# Reading an antibody interface on an SCP-2 family protein

The surface this antibody covers has two parts: a helical face, where hydrophobic side chains lie among glutamates, and a neighbouring strand and loop with exposed backbone. It belongs to an SCP-2 sterol transfer family protein from Pseudomonadota, and the binder is an antibody Fv with a heavy and a light chain.

The target sequence: MPTFIDTLKLRLLLAASMPLMRRAEARSERFRAMLHEESFVLQIRTRDGAGGYYELRDGTLRLRGGIHARPDLTQHWERSRDAVKVMLSRDETDMLRAVEAGQCRMQGRFAVALWFNEAMKIARPH

The starting antibody: VH: QVQLVQSGAEVKKPGSSVKVSCKASGGSIYYDIVSWVRQAPGQGLEYLGWILVKLSYTKYNEKFKGRVTITADKSTSTAYMELSSLRSEDTAVYYCARGENPLTTGSDPLDYWGQGTMVTVSS VL: DVVMTQSPLSLPVTLGQPASISCRSSQSVVDRDGYNNLYWFQQRPGQSPRRLIYKASNRDSGVPDRFSGSGSGTDFTLKISRVEAEDVGVYYCMQSKNFPATFGQGTKLEIK

Modelled complex:
Amino acid sequence: MPTFIDTLKLRLLLAASMPLMRRAEARSERFRAMLHEESFVLQIRTRDGAGGYYELRDGTLRLRGGIHARPDLTQHWERSRDAVKVMLSRDETDMLRAVEAGQCRMQGRFAVALWFNEAMKIARPH
Amino acid sequence: QVQLVQSGAEVKKPGSSVKVSCKASGGSIYYDIVSWVRQAPGQGLEYLGWILVKLSYTKYNEKFKGRVTITADKSTSTAYMELSSLRSEDTAVYYCARGENPLTTGSDPLDYWGQGTMVTVSS
Amino acid sequence: DVVMTQSPLSLPVTLGQPASISCRSSQSVVDRDGYNNLYWFQQRPGQSPRRLIYKASNRDSGVPDRFSGSGSGTDFTLKISRVEAEDVGVYYCMQSKNFPATFGQGTKLEIK
């Protein structure tokens, strides 16, 4: 599959995550609580040229393009398609399997990955 | 400050099983790795395995795979280690310890240790 | 498994004098980001282990500055600049780069 399509899918998924998380904030007491339990920068990078970072500060979550200077956690994906697969997965352990398979390397505070996994689970449409 | 409090000493017969508990107080272990390490009398330290509590994701030292089971109860912030088919060589102090996920770079394991649980295997 | 070898295994020291403990790994403990996944623990008599040093050279909170770690790759050293009575115990190095984490044999520090 061409890498352009894979990077486009990831970019679209990241962009779509924000209205989904805003909807989850409106509908879920747990999600509102989660927004105040953490503060972080989560950097997503792929070798095939996609990525961005989420910034959670004072209960407000933002998504930005590019590379942050001091992320709390960086996810280094070999391929955008692997990142998409894990983000869409209903199996919560697929993130760890991707790390063990060498598809993702995580650097920094792992609790951020667990927060993000739970947030995506709550925000995911049915 | 998170504190790890382990269950009391146990005396067991060969062939039986033991289940040691490790309860966190003063904080949660929900996002943590809980590891199990043992020390036979007068001997060094030996790593058994770990659990990532939130996901119930475990990894075992191959030496003990098939005999060790590590579990956790998220609601009570308690981890458990069960060792089956006990032998006299399993006589040791068993420690739980927490830390960050060893699969990530920049993580540091085993920063807080429980008090230890003596398990004696004798006939 | 990565074999961790400590030297010496027994270390009698006069109070106030320096002590040095060597740790060698059978393979590099440096990860892809350049971190030395090497840790030092102290076990006082009758107590649980306590982490002293993380990532080869960083002291944990509450560890006196007379403790220092150094080294890289496969060769590491723990130094105590002036041994005090409370330093008696067994010291372990540990690597966490390759699962399972493995410990050295321990170095028993005693006061002469």

All structures and changes in binding described here come from computation, and none has been checked by experiment. Residues are numbered sequentially along each chain, without an antibody numbering scheme.

At the start, heavy CDR-H2 lies across target Leu96, Phe110 and Leu114, heavy CDR-H3 runs alongside the strand, and light CDR-L1 meets target Arg105. Each mutant is made from the current lead, the best design so far, and compared with it.

## Heavy L55H

Heavy Leu55, in CDR-H2, rests against target Glu92 and Leu96. Does L55H improve predicted binding to the target?

No, it is a regression, and leucine stays. The histidine keeps both neighbours and also reaches target Thr93, so touching more of the target is not enough. A polar ring is probably a poorer partner for target Leu96 than a hydrocarbon side chain.

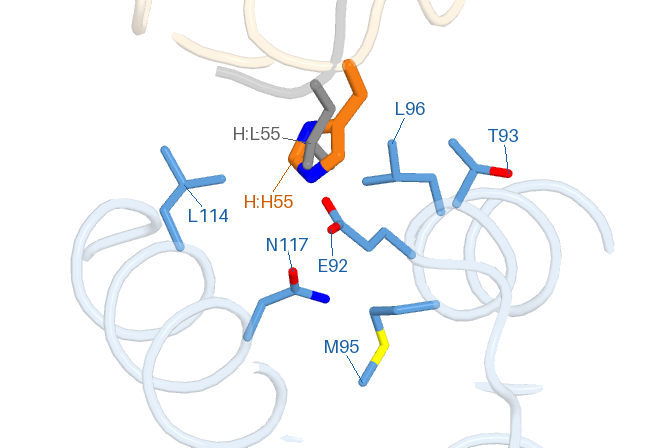
Heavy L55H, with the old side chain in gray, the new one in orange, and target residues including Glu92, Thr93 and Leu96 in blue. Here and below, any dashes link polar atoms that lie close in one sampled model; the text goes by what most predictions agree on, which may be fewer bonds.

## Heavy N101R + T105D

In CDR-H3, heavy Asn101 touches target Phe110, while heavy Thr105 pairs its backbone with those of target Met106 and Gly108. Where does N101R + T105D stand relative to the current lead?

Behind it, by prediction. The aspartate keeps the backbone pairing and gains a salt bridge to target Arg105, but gives up a further hydrogen bond that threonine makes to the Met106 backbone. The arginine finds no steady partner. Losing the Phe110 contact may outweigh the new salt bridge, although the two mutations cannot be judged separately.

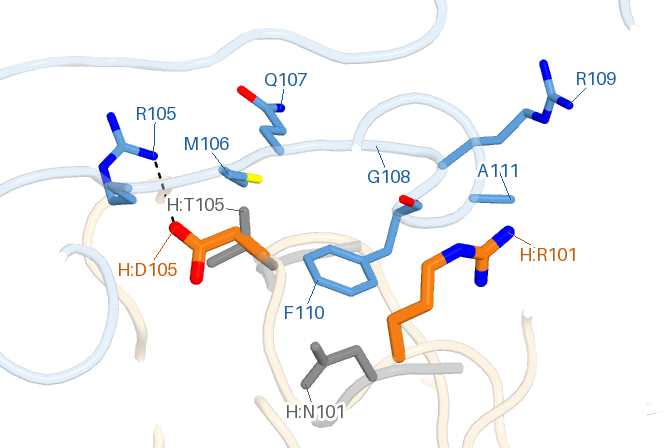
Heavy N101R + T105D beside the target stretch from Arg105 to Ala111.

## Heavy L55N + L103H

Heavy Leu55 lies against target Glu92 and Leu96, and heavy Leu103, in CDR-H3, against target Glu100. We need a binder at least as good as the current lead. Does L55N + L103H clear that bar?

No, it is predicted to fall far short. The complex cannot be modelled reliably, so there are no new contacts to interpret. Making two hydrophobic contact residues polar at once is a plausible cause, but the share of each is unknown.

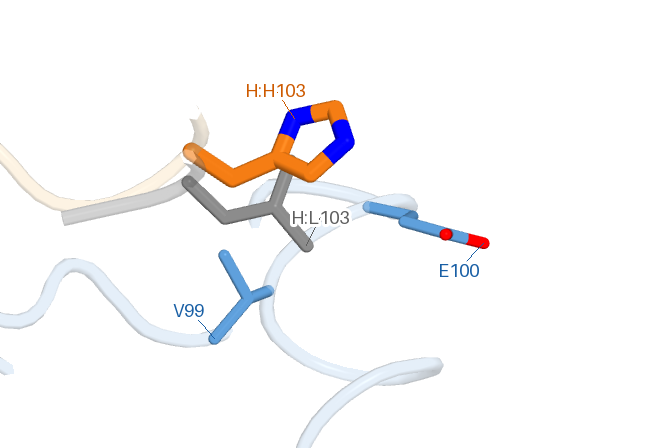
Heavy L103H near target Val99 and Glu100.

## Heavy L103N

Now heavy Leu103, the neighbour of target Glu100, changes alone. Is L103N an improvement?

No, predicted binding is neither better nor worse, and the starting design remains the lead. The asparagine makes no lasting contact, while heavy Lys54 gains a hydrogen bond to target Asn117. The leucine's contact with a charged side chain appears to be worth little.

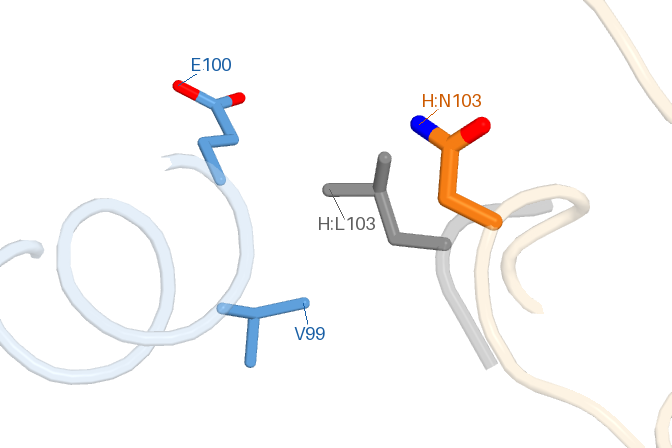
Heavy L103N with target Val99 and Glu100.

## Heavy D32Y

Heavy Asp32, in CDR-H1, has no steady contact with the target. Where does D32Y place against the current lead?

Ahead of it in predicted binding, so D32Y is carried forward. The tyrosine settles against target Ala111, the adjacent heavy Tyr31 now reaches target Ala111 and Trp115, and heavy Lys54 hydrogen-bonds to target Asn117. Some contacts with target Thr93, Leu96 and Glu100 are lost. Exchanging a charge for an aromatic ring probably lets CDR-H1 sit more snugly on this nonpolar part of the helix.

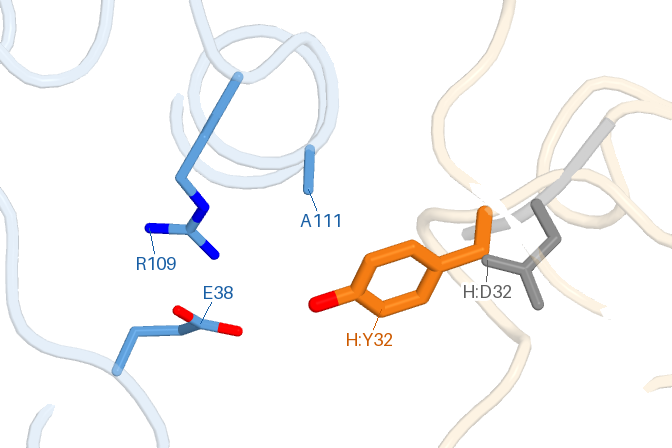
Heavy D32Y among target Glu38, Arg109 and Ala111.

## Light D33N

Light Asp33, in CDR-L1, forms a salt bridge with target Arg105 and touches target Gln107. Is D33N at least as good as the current lead?

No, the prediction has it falling short. Asparagine still touches Arg105 and hydrogen-bonds to it, but the salt bridge and the Gln107 contact are gone. Since the two side chains are nearly the same size, the missing negative charge is the likely reason.

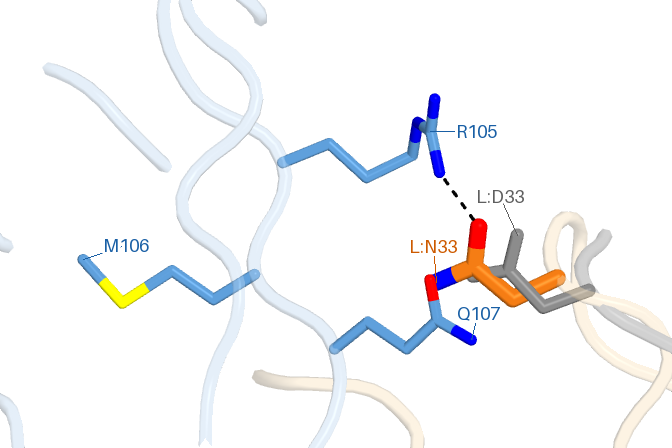
Light D33N beside target Arg105, Met106 and Gln107.

## Heavy T105L

Heavy Thr105 holds target Met106 and Gly108 through hydrogen bonds between backbones. Does T105L represent an improvement in binding?

No, it is a large predicted regression. The leucine only grazes the target from Met106 to Gly108, and the pairing disappears. Heavy Thr104 loses its hydrogen bond to target Gly108, light Tyr35 loses one to target Gln107, and light Asp33 slips off Gln107 too. Threonine's branched side chain favors an extended backbone, and the bulkier leucine may keep the loop from lying against the strand.

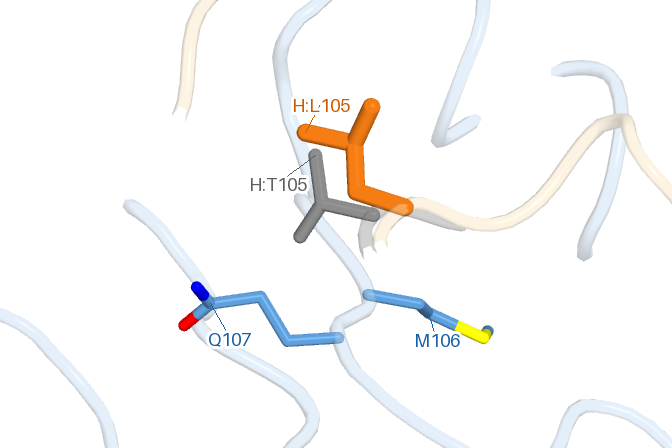
Heavy T105L with target Met106 and Gln107.

## Light D33L

We return to light Asp33, the partner of target Arg105 and Gln107. Where does D33L stand relative to the current lead?

Far behind it, as computed. Leucine touches Gln107 but offers Arg105 nothing. The predicted order at this position follows the chemistry: a salt bridge first, a neutral hydrogen bond next, and no polar partner last. The aspartate may also offset the repulsion between light Arg32 and target Arg105, which lie close together.

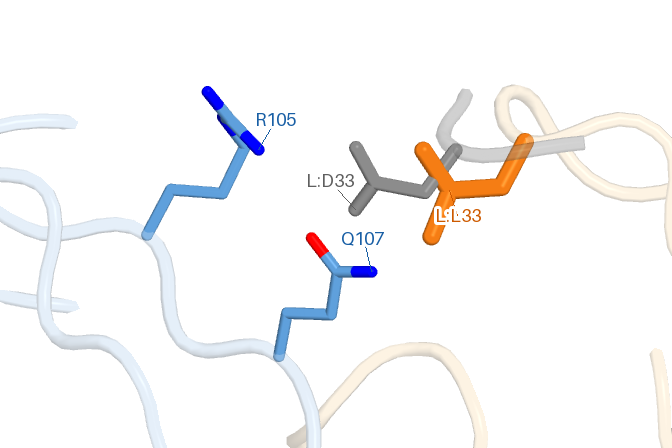
Light D33L with target Arg105 and Gln107.

## Heavy I33A + L103F

Heavy Ile33, in CDR-H1, makes no steady target contact, and heavy Leu103 touches target Phe110 in the current lead. If the bar is to match that lead, does I33A + L103F clear it?

Yes, and it surpasses the lead in predicted binding, so both mutations are kept. The phenylalanine spans target Leu96 and Phe110, while heavy Leu52 gains contact with Phe110 and heavy Lys54 with target Asn117. A larger ring plausibly covers the hydrophobic patch better. The alanine stays clear of the target but could make room for the loops to adjust, so the credit belongs to the pair.

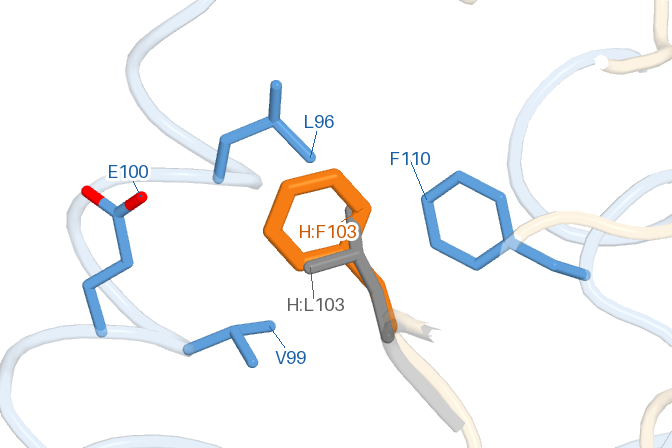
Heavy L103F facing target Leu96, Val99, Glu100 and Phe110.

## Heavy Y30H + F103N

Heavy Tyr30, in CDR-H1, leans on target Glu118 and hydrogen-bonds to it, while heavy Phe103 covers target Leu96 and Phe110. Does Y30H + F103N improve binding?

No, it is predicted to be about the same, and the lead is unchanged. The histidine merely brushes target Arg30 and Glu118, and the asparagine has no stable contact. The contacts do not explain why these losses cost so little, which cautions against treating heavy Phe103 as essential.

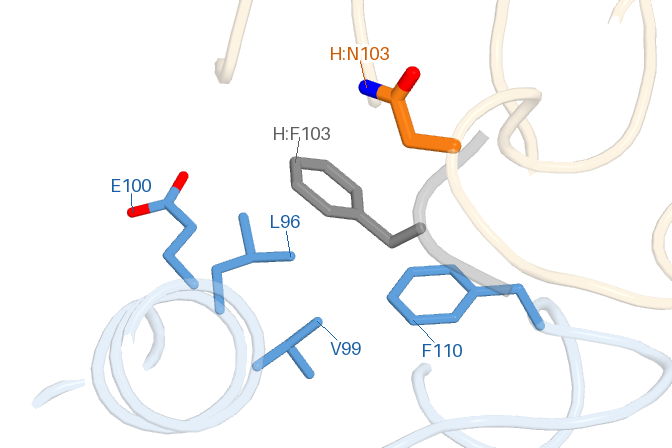
Heavy F103N near target Leu96, Val99, Glu100 and Phe110.

## Heavy T105L alongside Ala33 and Phe103

In the lead that now carries I33A + L103F, heavy Thr105 still pairs with the backbone of target Met106 and Gly108. Where does T105L stand in this setting?

Behind the lead, though the predicted loss is less severe than before. Leucine keeps the bond to Gly108 and touches target Phe110, but loses the bond to Met106. Heavy Phe103 comes off Phe110, and heavy Thr104 loses its bond to Gly108. The new hydrophobic contact seems to be poor compensation for disturbing the pairing.

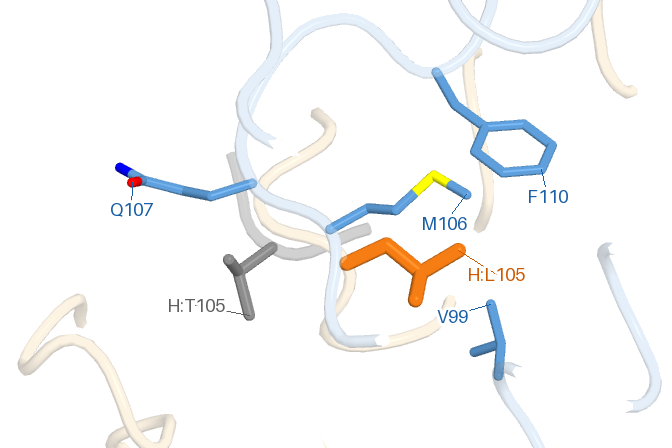
Heavy T105L among target Val99, Met106, Gln107 and Phe110.

## Heavy Y30R

Heavy Tyr30 lies against target Glu118 and shares a hydrogen bond with it. We want nothing weaker than the current lead. Does Y30R qualify?

No, its predicted binding falls far short. Arginine could in principle pair with the glutamate, but in the model it sits near target Arg30 and the Glu118 contacts vanish. Heavy Lys54 also stops resting against target Asn117. Since the mutant with histidine here holds level despite little contact, repulsion between like charges is a likelier cause than the loss of tyrosine alone.

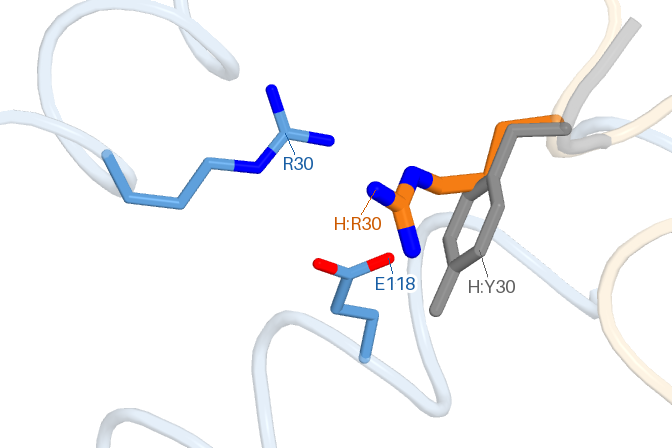
Heavy Y30R with target Arg30 and Glu118.

## Heavy N101A

Heavy Asn101 sits against the ring of target Phe110. Is N101A an improvement in binding?

Yes, a predicted improvement, and this mutant becomes the lead. Alanine preserves the Phe110 contact, and heavy Thr104 now also touches target Gln107. A methyl group probably suits the aromatic surface better than an amide that must shed water. That reading fits the earlier mutant with a long, charged arginine here, which loses the contact altogether.

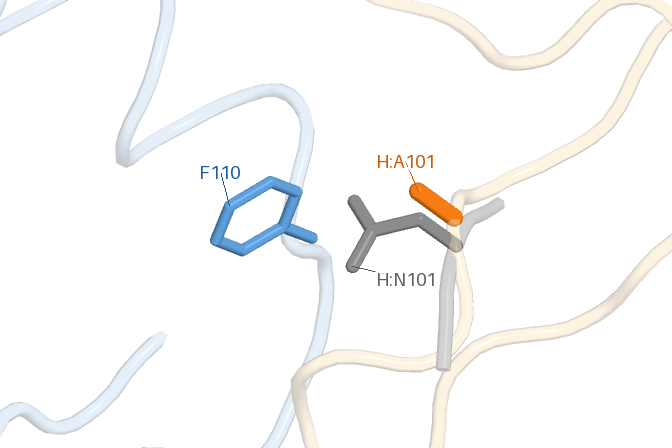
Heavy N101A beside target Phe110.

## Heavy L55F

Heavy Leu55 now contacts target Glu92, Leu96 and Leu114. Where does L55F come out against the current lead?

Level with it, by prediction, so leucine is retained. Phenylalanine keeps those neighbours and adds target Thr93 and Met95, with no clear benefit. Taken with the histidine and asparagine mutants, this suggests that hydrophobic character matters more here than extra reach.

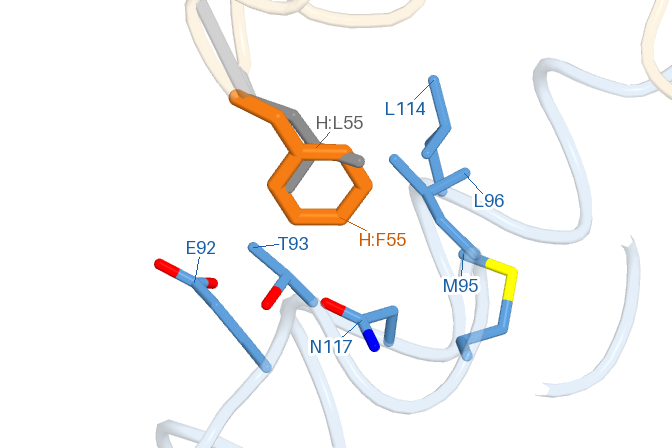
Heavy L55F with target Glu92, Thr93, Met95, Leu96 and Leu114.

## Heavy F103L + G106Q

Heavy Phe103 lies over target Leu96 and Phe110, and heavy Gly106, also in CDR-H3, just skims target Gly108. Does F103L + G106Q at least match the current lead?

No, it is predicted to fall short, and neither mutation is kept. Leucine holds Phe110 but no longer reaches Leu96. The glutamine presses against target Gln107 and Gly108, while heavy Thr104, light Asp33 and light Tyr35 all lose their close fit against Gln107. It may be crowding them out, though the smaller side chain at heavy position 103 could also contribute.

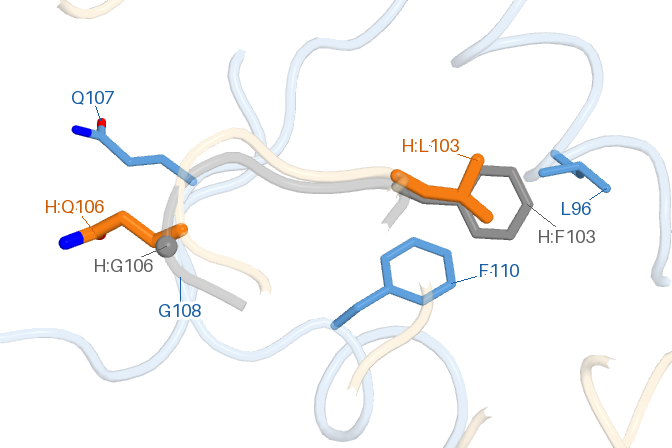
Heavy F103L + G106Q with target Leu96, Gln107, Gly108 and Phe110.

## What this target wants from a binder

The best design overall carries heavy D32Y + I33A + N101A + L103F. It is predicted to bind far better than the start, and its interface is modelled with confidence.

Its sequence: VH: QVQLVQSGAEVKKPGSSVKVSCKASGGSIYYYAVSWVRQAPGQGLEYLGWILVKLSYTKYNEKFKGRVTITADKSTSTAYMELSSLRSEDTAVYYCARGEAPFTTGSDPLDYWGQGTMVTVSS VL: DVVMTQSPLSLPVTLGQPASISCRSSQSVVDRDGYNNLYWFQQRPGQSPRRLIYKASNRDSGVPDRFSGSGSGTDFTLKISRVEAEDVGVYYCMQSKNFPATFGQGTKLEIK

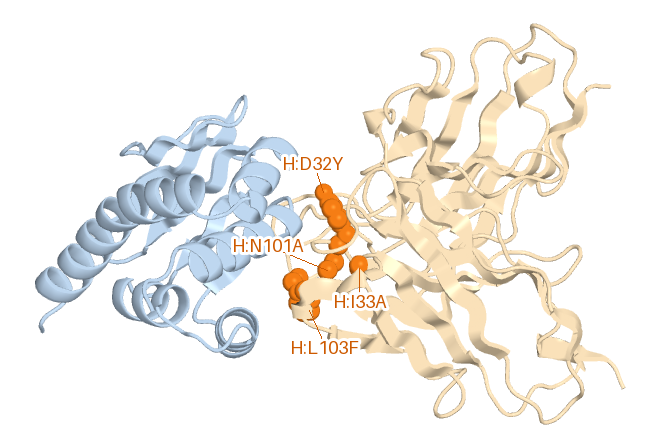
The whole final complex, with the target in pale blue, the antibody in pale orange, and the side chains that differ from the start as orange spheres.

On the helical face, the predictions favor nonpolar and aromatic side chains. Heavy Tyr31 and Tyr32 cover the area around target Ala111, and in the final model Tyr32 also hydrogen-bonds to target Glu38 and Arg109. Heavy position 101 does best with a small alanine against target Phe110, and heavy position 55 with leucine or phenylalanine against target Leu96. Heavy Phe103 is favored together with heavy Ala33, although its own contribution is uncertain.

Along the strand, they favor threonine at heavy position 105, with its backbone pairing intact, and possibly the small glycine next to it. Light position 33 does best with a negative charge facing target Arg105. The final model also has salt bridges from heavy Lys54 to target Glu92 and Glu118, and from heavy Glu100 to target Arg109, though no mutant tests them.

The predictions argue against a positive charge at heavy position 30, polar side chains at heavy position 55, leucine at heavy position 105, and removing the charge at light position 33. Extra contacts alone are a poor guide: the favored side chains match the chemistry opposite them and leave the strand pairing undisturbed.